# Substitutions in a minibinder against a PhnB-like protein

The target is a PhnB-like domain-containing protein from Betaproteobacteria.

Target sequence: MMKLIPYLNFAGNAHEALAVYSEAFAGKVEELHLYSENPELAKQLPVDWQNKIMHATFRSAEFCFMASDVSDDPAYACSMPPRNPAGSTVSLSLDFTSVEQQQRVFDLLARDAKAIPMPLQDTFWGARFGMLTDKFGIKWLFNYDYPQK

Starting binder: GYLRRSLFNTMRDYSEADPRDPAVADDIRTFLNVVRWRKAKSSDPEIYRLASELIAQLEELLRQHERRLAQ

Structure prediction before any mutation:
Amino acid sequence: MMKLIPYLNFAGNAHEALAVYSEAFAGKVEELHLYSENPELAKQLPVDWQNKIMHATFRSAEFCFMASDVSDDPAYACSMPPRNPAGSTVSLSLDFTSVEQQQRVFDLLARDAKAIPMPLQDTFWGARFGMLTDKFGIKWLFNYDYPQK
Amino acid sequence: GYLRRSLFNTMRDYSEADPRDPAVADDIRTFLNVVRWRKAKSSDPEIYRLASELIAQLEELLRQHERRLAQ
Repeated sequence: MMKLIPYLNFAGNAHEALAVYSEAFAGKVEELHLYSENPELAKQLPVDWQNKIMHATFRSAEFCFMASDVSDDPAYACSMPPRNPAGSTVSLSLDFTSVEQQQRVFDLLARDAKAIPMPLQDTFWGARFGMLTDKFGIKWLFNYDYPQK
Repeated sequence: GYLRRSLFNTMRDYSEADPRDPAVADDIRTFLNVVRWRKAKSSDPEIYRLASELIAQLEELLRQHERRLAQ
């Protein structure tokens, strides 16, 4: 049996990101491991990274993903997962069954968004659709299909 | 009419965006492929026509961005 579980990388602000996602998706952090919990790794990191997230699992009723904090600083490249800004090649699409939920989630993720390439709006193909890159750099698509007549 | 109202501001924002920002072109390409997908799955002639028009506009916008980068 195979499952697909996204692994999201954050720039040191994963705690804040997970709090936002917990509210937006009515979910919670199930597992949480900090960089300080790995003594060999902790010796190689600055003090302000001791409480950063080495690994977390997030779960809602409908989906889950994993998360960690990673740095672009070359001084720490050997101490952290490889630098690959996966967000530049991946978007996460949310398919809603409620316009009210779609609007609420969009508005929560739009707070301090890095970009809103498509504000949530009705389209001529019978859907309500939006696109944004949230404060944490994650690209999201928001789709709701109106019932056909 | 419908295209004018629902997507006019978005297309204007795309035309005014800084072409040197690689995220701008990536976002336009993502939307372009969404429109292509909606065109391909539609059996409604009006949706097909409007999607074809929007695709042409988005493709021209990307060509304009490429020309600005080459200057």

Every structure and effect described here comes from computational prediction, and no binding has been measured.

## Tyrosine in place of Thr30, leucine in place of Phe31

In binder helix 2, Thr30 rests against target Met131 and Leu141, and Phe31 against target Met118, Trp125, Phe129 and Met131. Entry Tyr30 with Leu31 — predicted effect: unfavorable for binding relative to the starting design, which remains the running best.

Tyr30 keeps only Met131, and Leu31 merely grazes Met118. Leucine probably cannot fill the ring's space, though the tyrosine may share the blame.

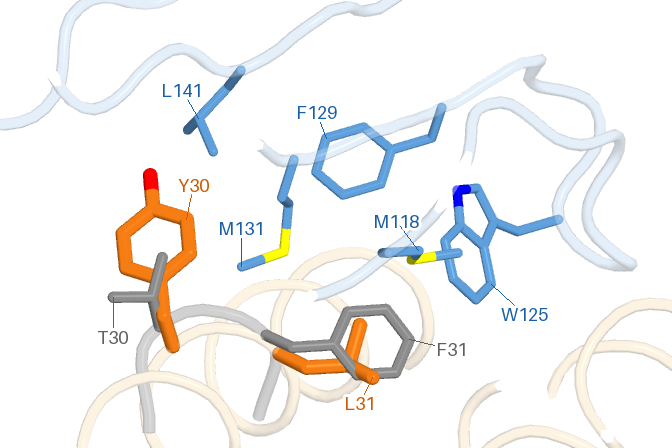
Leucine in place of Phe31 and tyrosine in place of Thr30 (old gray, new orange), with target Met118, Trp125, Phe129, Met131 and Leu141 in blue. The close-ups each come from a single predicted structure, whose polar contacts are dashed; the text follows the consensus of the predictions, so the two can differ.

## Leucine in place of Phe31, methionine in place of Ile47

Binder Phe31 sits among the target's methionines and aromatic rings, while Ile47, in helix 3, touches target Phe124 and Trp125. When these substitutions are introduced into the running best, predicted binding is weakened.

Leu31 reaches target Met118 and Met131 but no ring, Met47 keeps only Trp125, and binder Leu7 leaves Met118. Thinner packing against the rings is the likely cost.

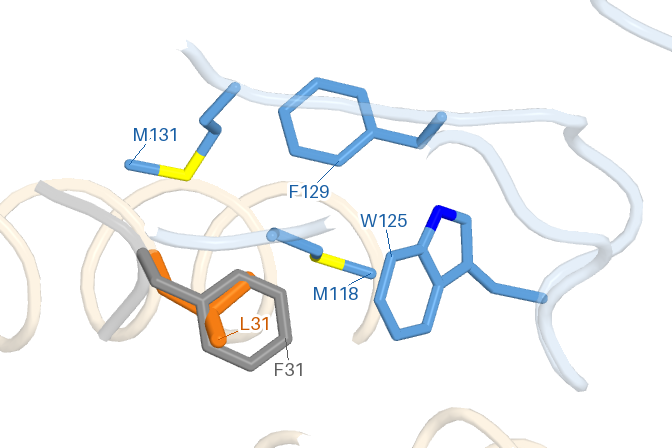
Leucine in place of Phe31, with target Met118, Trp125, Phe129 and Met131.

## Arginine in place of Tyr2, isoleucine in place of Thr10

In binder helix 1, Tyr2 makes no lasting target contact, while Thr10 touches target Met118 and hydrogen-bonds to Gln121. With Arg2 and Ile10, the binder is expected to bind less readily.

Ile10 adds target Trp125 but has no hydroxyl for Gln121, which bonds to binder Asp13 instead. Binder Tyr14 loses its backbone bond to target Pro117, and binder Leu7 leaves Met118. These losses may outweigh the new contacts.

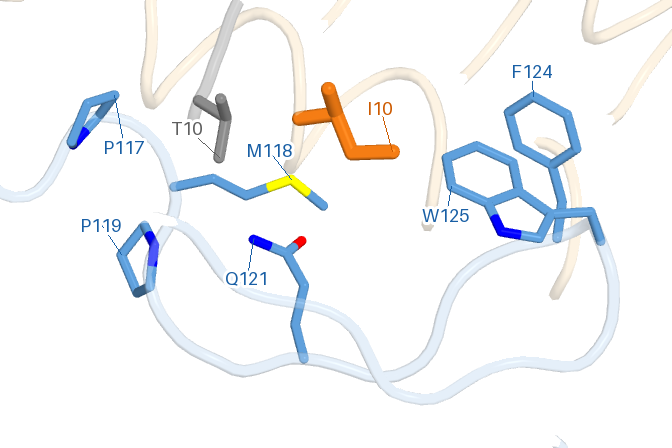
Isoleucine in place of Thr10, with target Met118, Gln121 and Trp125.

## Phenylalanine in place of Leu7, alanine in place of Val34

Binder Leu7 lies against target Met118 and Phe124, and binder Val34 against target Phe129. Entry Phe7 with Ala34 — computed effect: unfavorable for binding.

Phe7 spreads onto target Gln121, Thr123 and Trp125, but Ala34 hardly reaches Phe129. Binder Phe31 loses target Trp125 and Met131, and binder Thr10 loses its hydrogen bond. The new ring may displace its neighbors while alanine leaves a gap.

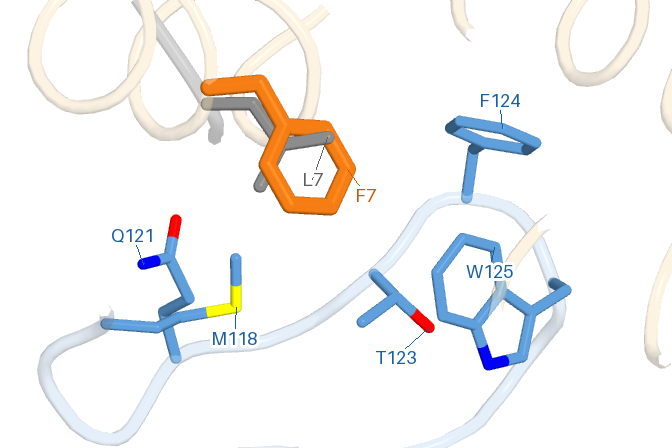
Phenylalanine in place of Leu7, with target Met118, Gln121, Thr123, Phe124 and Trp125.

## Alanine in place of Ser6, methionine in place of Arg38

Binder Ser6 only brushes target Gln121 and Asp122. Binder Arg38, in helix 2, lies on target Trp125, hydrogen-bonds to Asn143 and forms a salt bridge with Asp145. When both are replaced, predicted binding is greatly weakened.

No reliable placement of the binder emerges, so new contacts cannot be read. Methionine cannot reproduce arginine's polar interactions, which may contribute.

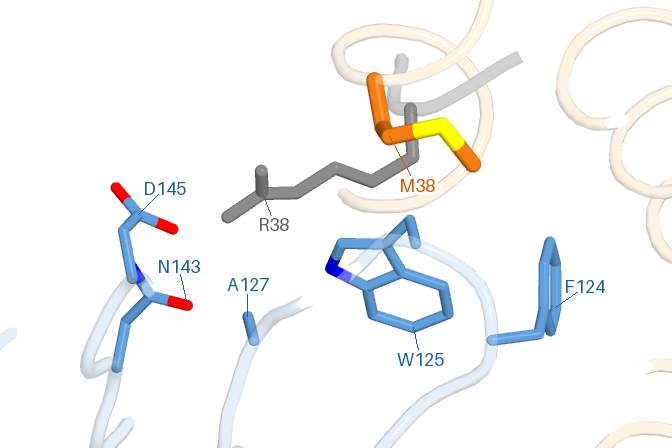
Methionine in place of Arg38, with target Trp125, Asn143 and Asp145.

## Serine in place of Arg38, glutamine in place of Ile47

Binder Arg38 and Ile47 both cover target Trp125, and the isoleucine also meets target Phe124. With Ser38 and Gln47, the binder is predicted to bind far less readily.

The modelled complex is too uncertain to interpret. A short serine and a polar glutamine would plausibly leave the rings poorly covered, besides giving up the salt bridge.

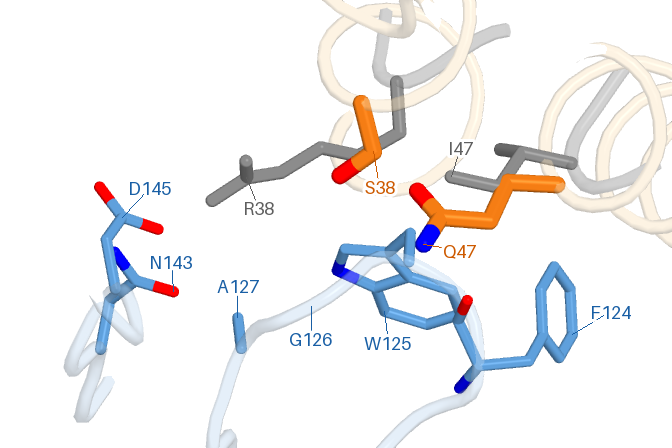
Serine in place of Arg38 and glutamine in place of Ile47, with target Phe124, Trp125, Asn143 and Asp145.

## Isoleucine in place of Leu3, glutamine in place of Phe31

Binder Leu3 touches target Phe124, and binder Phe31 occupies the nonpolar patch around target Trp125 and Phe129. Entry Ile3 with Gln31 — predicted effect: unfavorable for binding.

Ile3 holds no stable contact, and Gln31 keeps only target Met118 and Met131. Binder Leu7 and Thr10 also lose their packing. An amide probably suits this greasy patch poorly, and helix 1 appears to loosen.

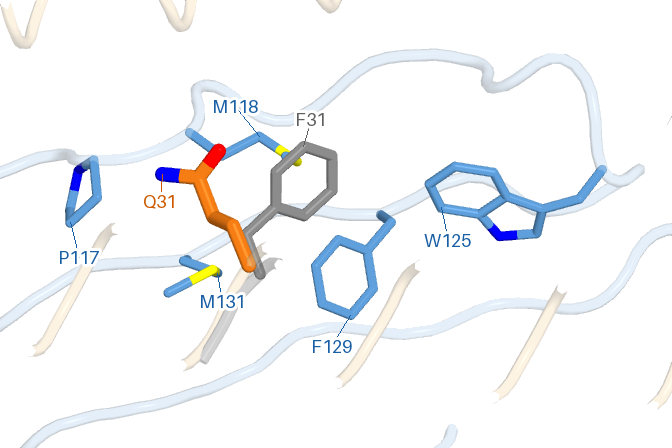
Glutamine in place of Phe31, with target Met118, Trp125, Phe129 and Met131.

## Glutamine in place of Asp27, valine in place of Arg38

Binder Asp27 touches target Pro117 and pairs with Lys139, while binder Arg38 pairs with target Asp145. When Gln27 and Val38 enter the running best, computed binding is sharply weakened.

The prediction settles on no trustworthy arrangement. Both new side chains are neutral, so removing the salt bridges along helix 2 is a plausible cause.

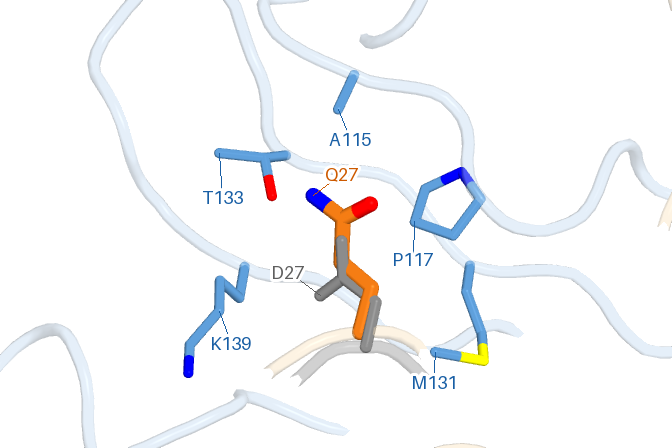
Glutamine in place of Asp27, with target Pro117 and Lys139.

## Glutamate in place of Leu3, lysine in place of Ala51

Binder Leu3 and Ala51 meet target Phe124 from helices 1 and 3. Carrying Glu3 and Lys51, the binder is expected to bind much less readily.

Glu3 lies against target Asp122 and Thr123, bringing negative charges together, while Lys51 still touches Phe124. Binder Arg38 loses its bond to target Asn143, and binder Thr10 and Ile47 lose packing. Repulsion and crowding may both shift the binder.

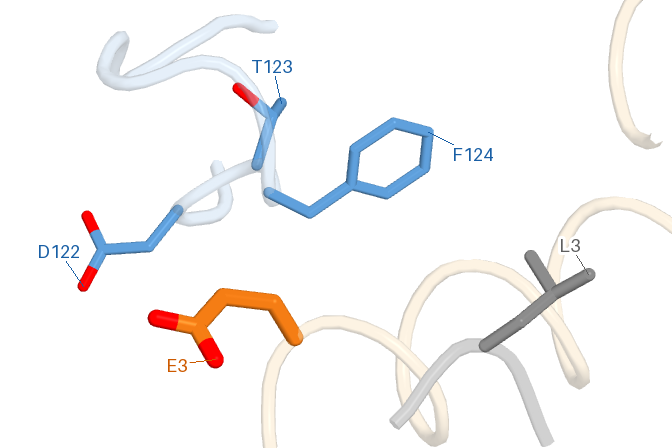
Glutamate in place of Leu3, with the old binder laid onto the new pose beside target Asp122, Thr123 and Phe124.

## Phenylalanine in place of Tyr14, lysine in place of Arg38

Binder Tyr14 rests on target Pro117 and hydrogen-bonds to its backbone, and binder Arg38 engages target Trp125, Asn143 and Asp145. Entry Phe14 with Lys38 — modelled effect: unfavorable for binding.

Both new residues keep the packing but lose the polar contacts, which likely explains the decline. Phenylalanine lacks the hydroxyl, and lysine, though positive, lacks arginine's reach and broad hydrogen-bonding tip.

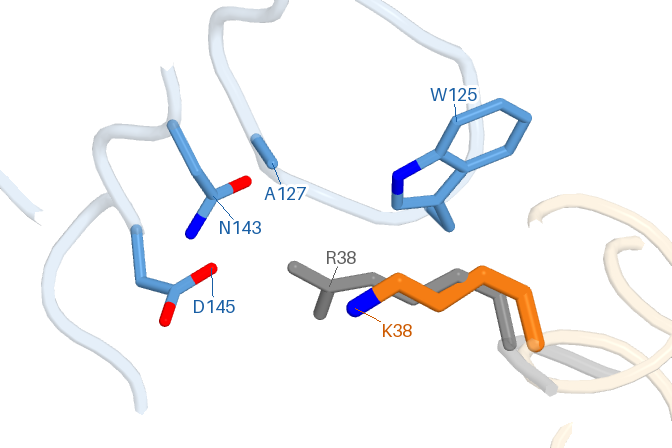
Lysine in place of Arg38, with target Trp125, Asn143 and Asp145.

## Glutamate in place of Ala23, leucine in place of Arg38

In binder helix 2, Ala23 has no persistent target contact, while Arg38 meets target Trp125, Asn143 and Asp145. When Glu23 and Leu38 are introduced, predicted binding is improved, and both carry forward in the new running best.

Glu23 forms a salt bridge with target Lys139, and Leu38 keeps only Trp125. Binder Arg4 gains target Phe124 and binder Leu7 gains target Thr123 and Trp125, though binder Tyr14 loses its backbone bond. The added charge pair and packing may more than offset arginine's missing interactions.

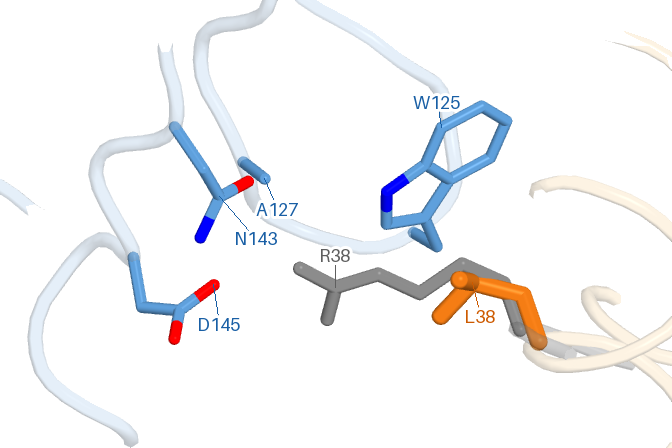
Leucine in place of Arg38, with target Trp125, Asn143 and Asp145.

## Methionine in place of Tyr14, leucine in place of Ala51

Binder Tyr14 now lies on target Ala115 and Pro117, and binder Ala51 on target Phe124. With Met14 and Leu51, the binder is predicted to bind far less readily.

Met14 keeps only Pro117, and Leu51 adds target Trp125. Binder Thr10 loses its hydrogen bond, and binder Val34 leaves target Phe129. As with lysine, bulk at position 51 may push the binder out of register, although neither mutant isolates this.

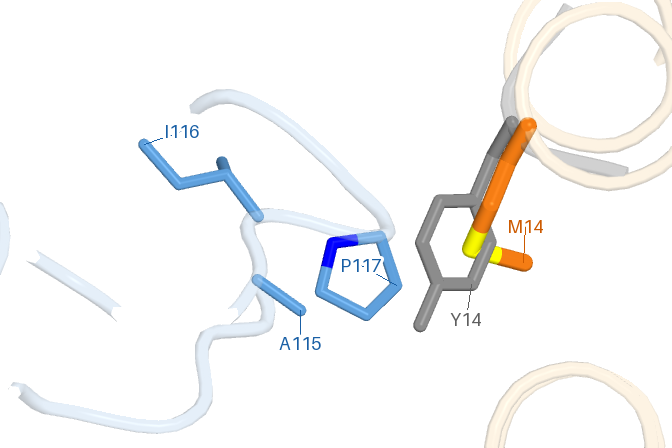
Methionine in place of Tyr14, with target Ala115, Ile116 and Pro117.

## Tyrosine in place of Phe31, glycine in place of Val34

Binder Phe31 and Val34 together cover target Phe129, with the ring also reaching target Met118, Trp125 and Met131. Entry Tyr31 with Gly34 — predicted effect: strongly unfavorable for binding.

There is no dependable bound structure to inspect. Burying a hydroxyl could be costly, and glycine both removes packing and tends to destabilize helices.

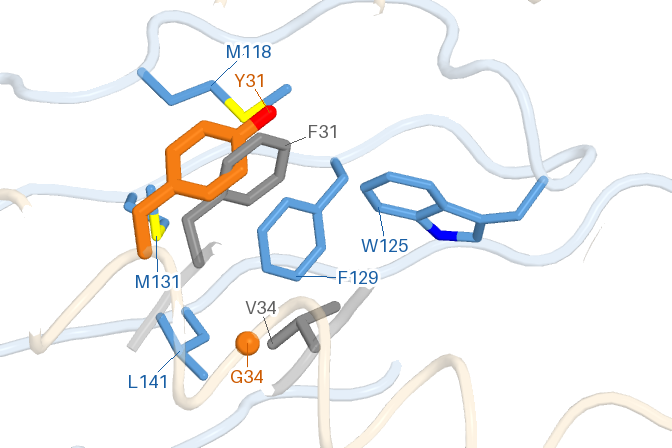
Tyrosine in place of Phe31 and glycine in place of Val34, with target Met118, Trp125, Phe129 and Met131.

## Tryptophan in place of Leu3, leucine in place of Phe31

Binder Leu3 now runs along target Asp122, Thr123 and Phe124, and binder Phe31 fills its usual patch. When Trp3 and Leu31 are introduced, modelled binding is greatly weakened.

Trp3 keeps the same partners, but Leu31 only skims target Met118, Phe129 and Met131. Binder Val34 leaves Phe129, and binder Thr10 loses its hydrogen bond. Every Leu31 mutant fares worse, suggesting that the ring matters.

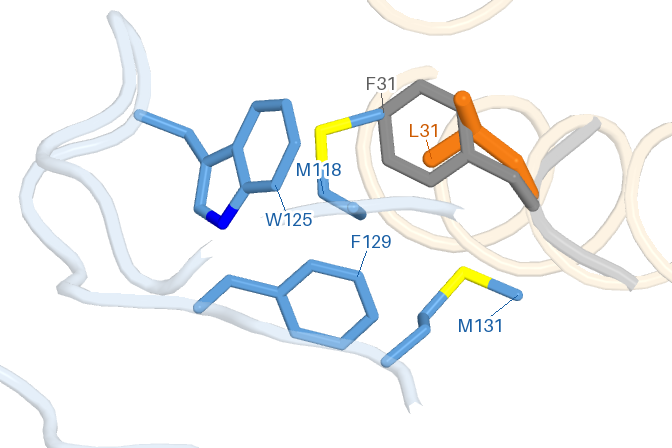
Leucine in place of Phe31, with target Met118, Trp125, Phe129 and Met131.

## Tryptophan in place of Met11, isoleucine in place of Val34

Binder Met11 touches target Pro117 and Met118, and binder Val34 touches target Phe129. With Trp11 and Ile34, the binder is expected to bind about as before, and neither is kept.

Trp11 adds target Met131 and Ile34 retains Phe129, while binder Ser6 loses a hydrogen bond to target Gln121. The larger nonpolar residues seem tolerated, with gains and losses perhaps cancelling.

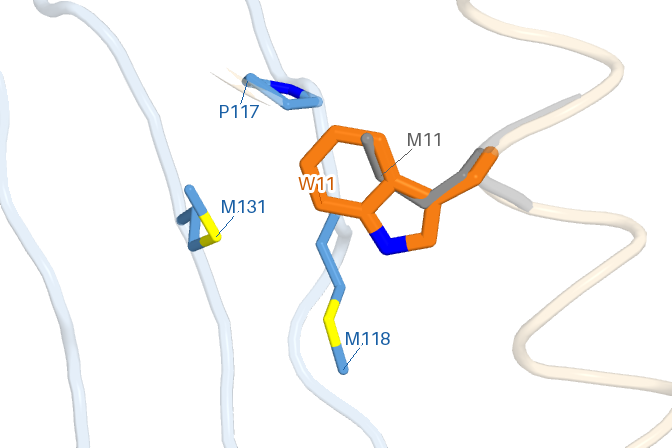
Tryptophan in place of Met11, with target Pro117, Met118 and Met131.

## Arginine in place of Tyr2, arginine in place of Leu38

Binder Tyr2 has no regular partner on the target, and binder Leu38 touches only target Trp125. Entry Arg2 with Arg38 — predicted effect: favorable for binding. Both carry forward.

Arg38 keeps Trp125 and recovers the hydrogen bond to target Asn143 and the salt bridge with Asp145. These probably explain the gain, since Arg2 makes no lasting contact, but an indirect contribution from Arg2 cannot be excluded.

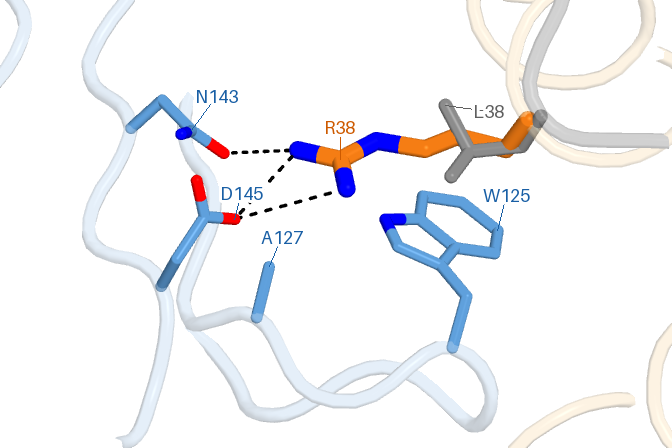
Arginine in place of Leu38, with target Trp125, Asn143 and Asp145.

## The final design and what the target wants

This last mutant is the overall best: GRLRRSLFNTMRDYSEADPRDPEVADDIRTFLNVVRWRKAKSSDPEIYRLASELIAQLEELLRQHERRLAQ

It differs from the start only by arginine in place of Tyr2 and glutamate in place of Ala23, yet its predicted binding is far better, and its interface is confidently modelled.

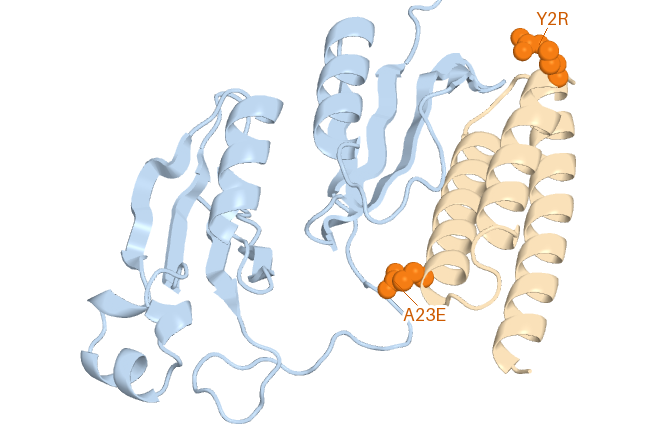
The final complex, with the target pale blue, the binder pale orange and side chains that differ from the start as orange spheres.

The predictions favor a nonpolar center, with phenylalanine at binder position 31 against target Met118, Trp125, Phe129 and Met131, and valine or isoleucine at 34. Binder Leu3, Leu7, Val35, Ile47, Leu50, Leu54 and a small Ala51 cover the target loop bearing Phe124 and Trp125.

Around this center they favor matched polar groups: binder Glu23 and Asp27 for target Lys139, binder Ser6 and Thr10 for target Gln121, and binder Arg38 for target Asn143 and Asp145, although leucine is workable at 38 alongside Glu23. Binder Tyr14 supplies a ring over target Pro117.

Because the substitutions come in pairs, the cautions are inferences. The predictions disfavor smaller or more polar residues at binder position 31, alanine or glycine at 34, bulk at 51, an acid at 3 beside target Asp122, and giving up polar contacts without compensation.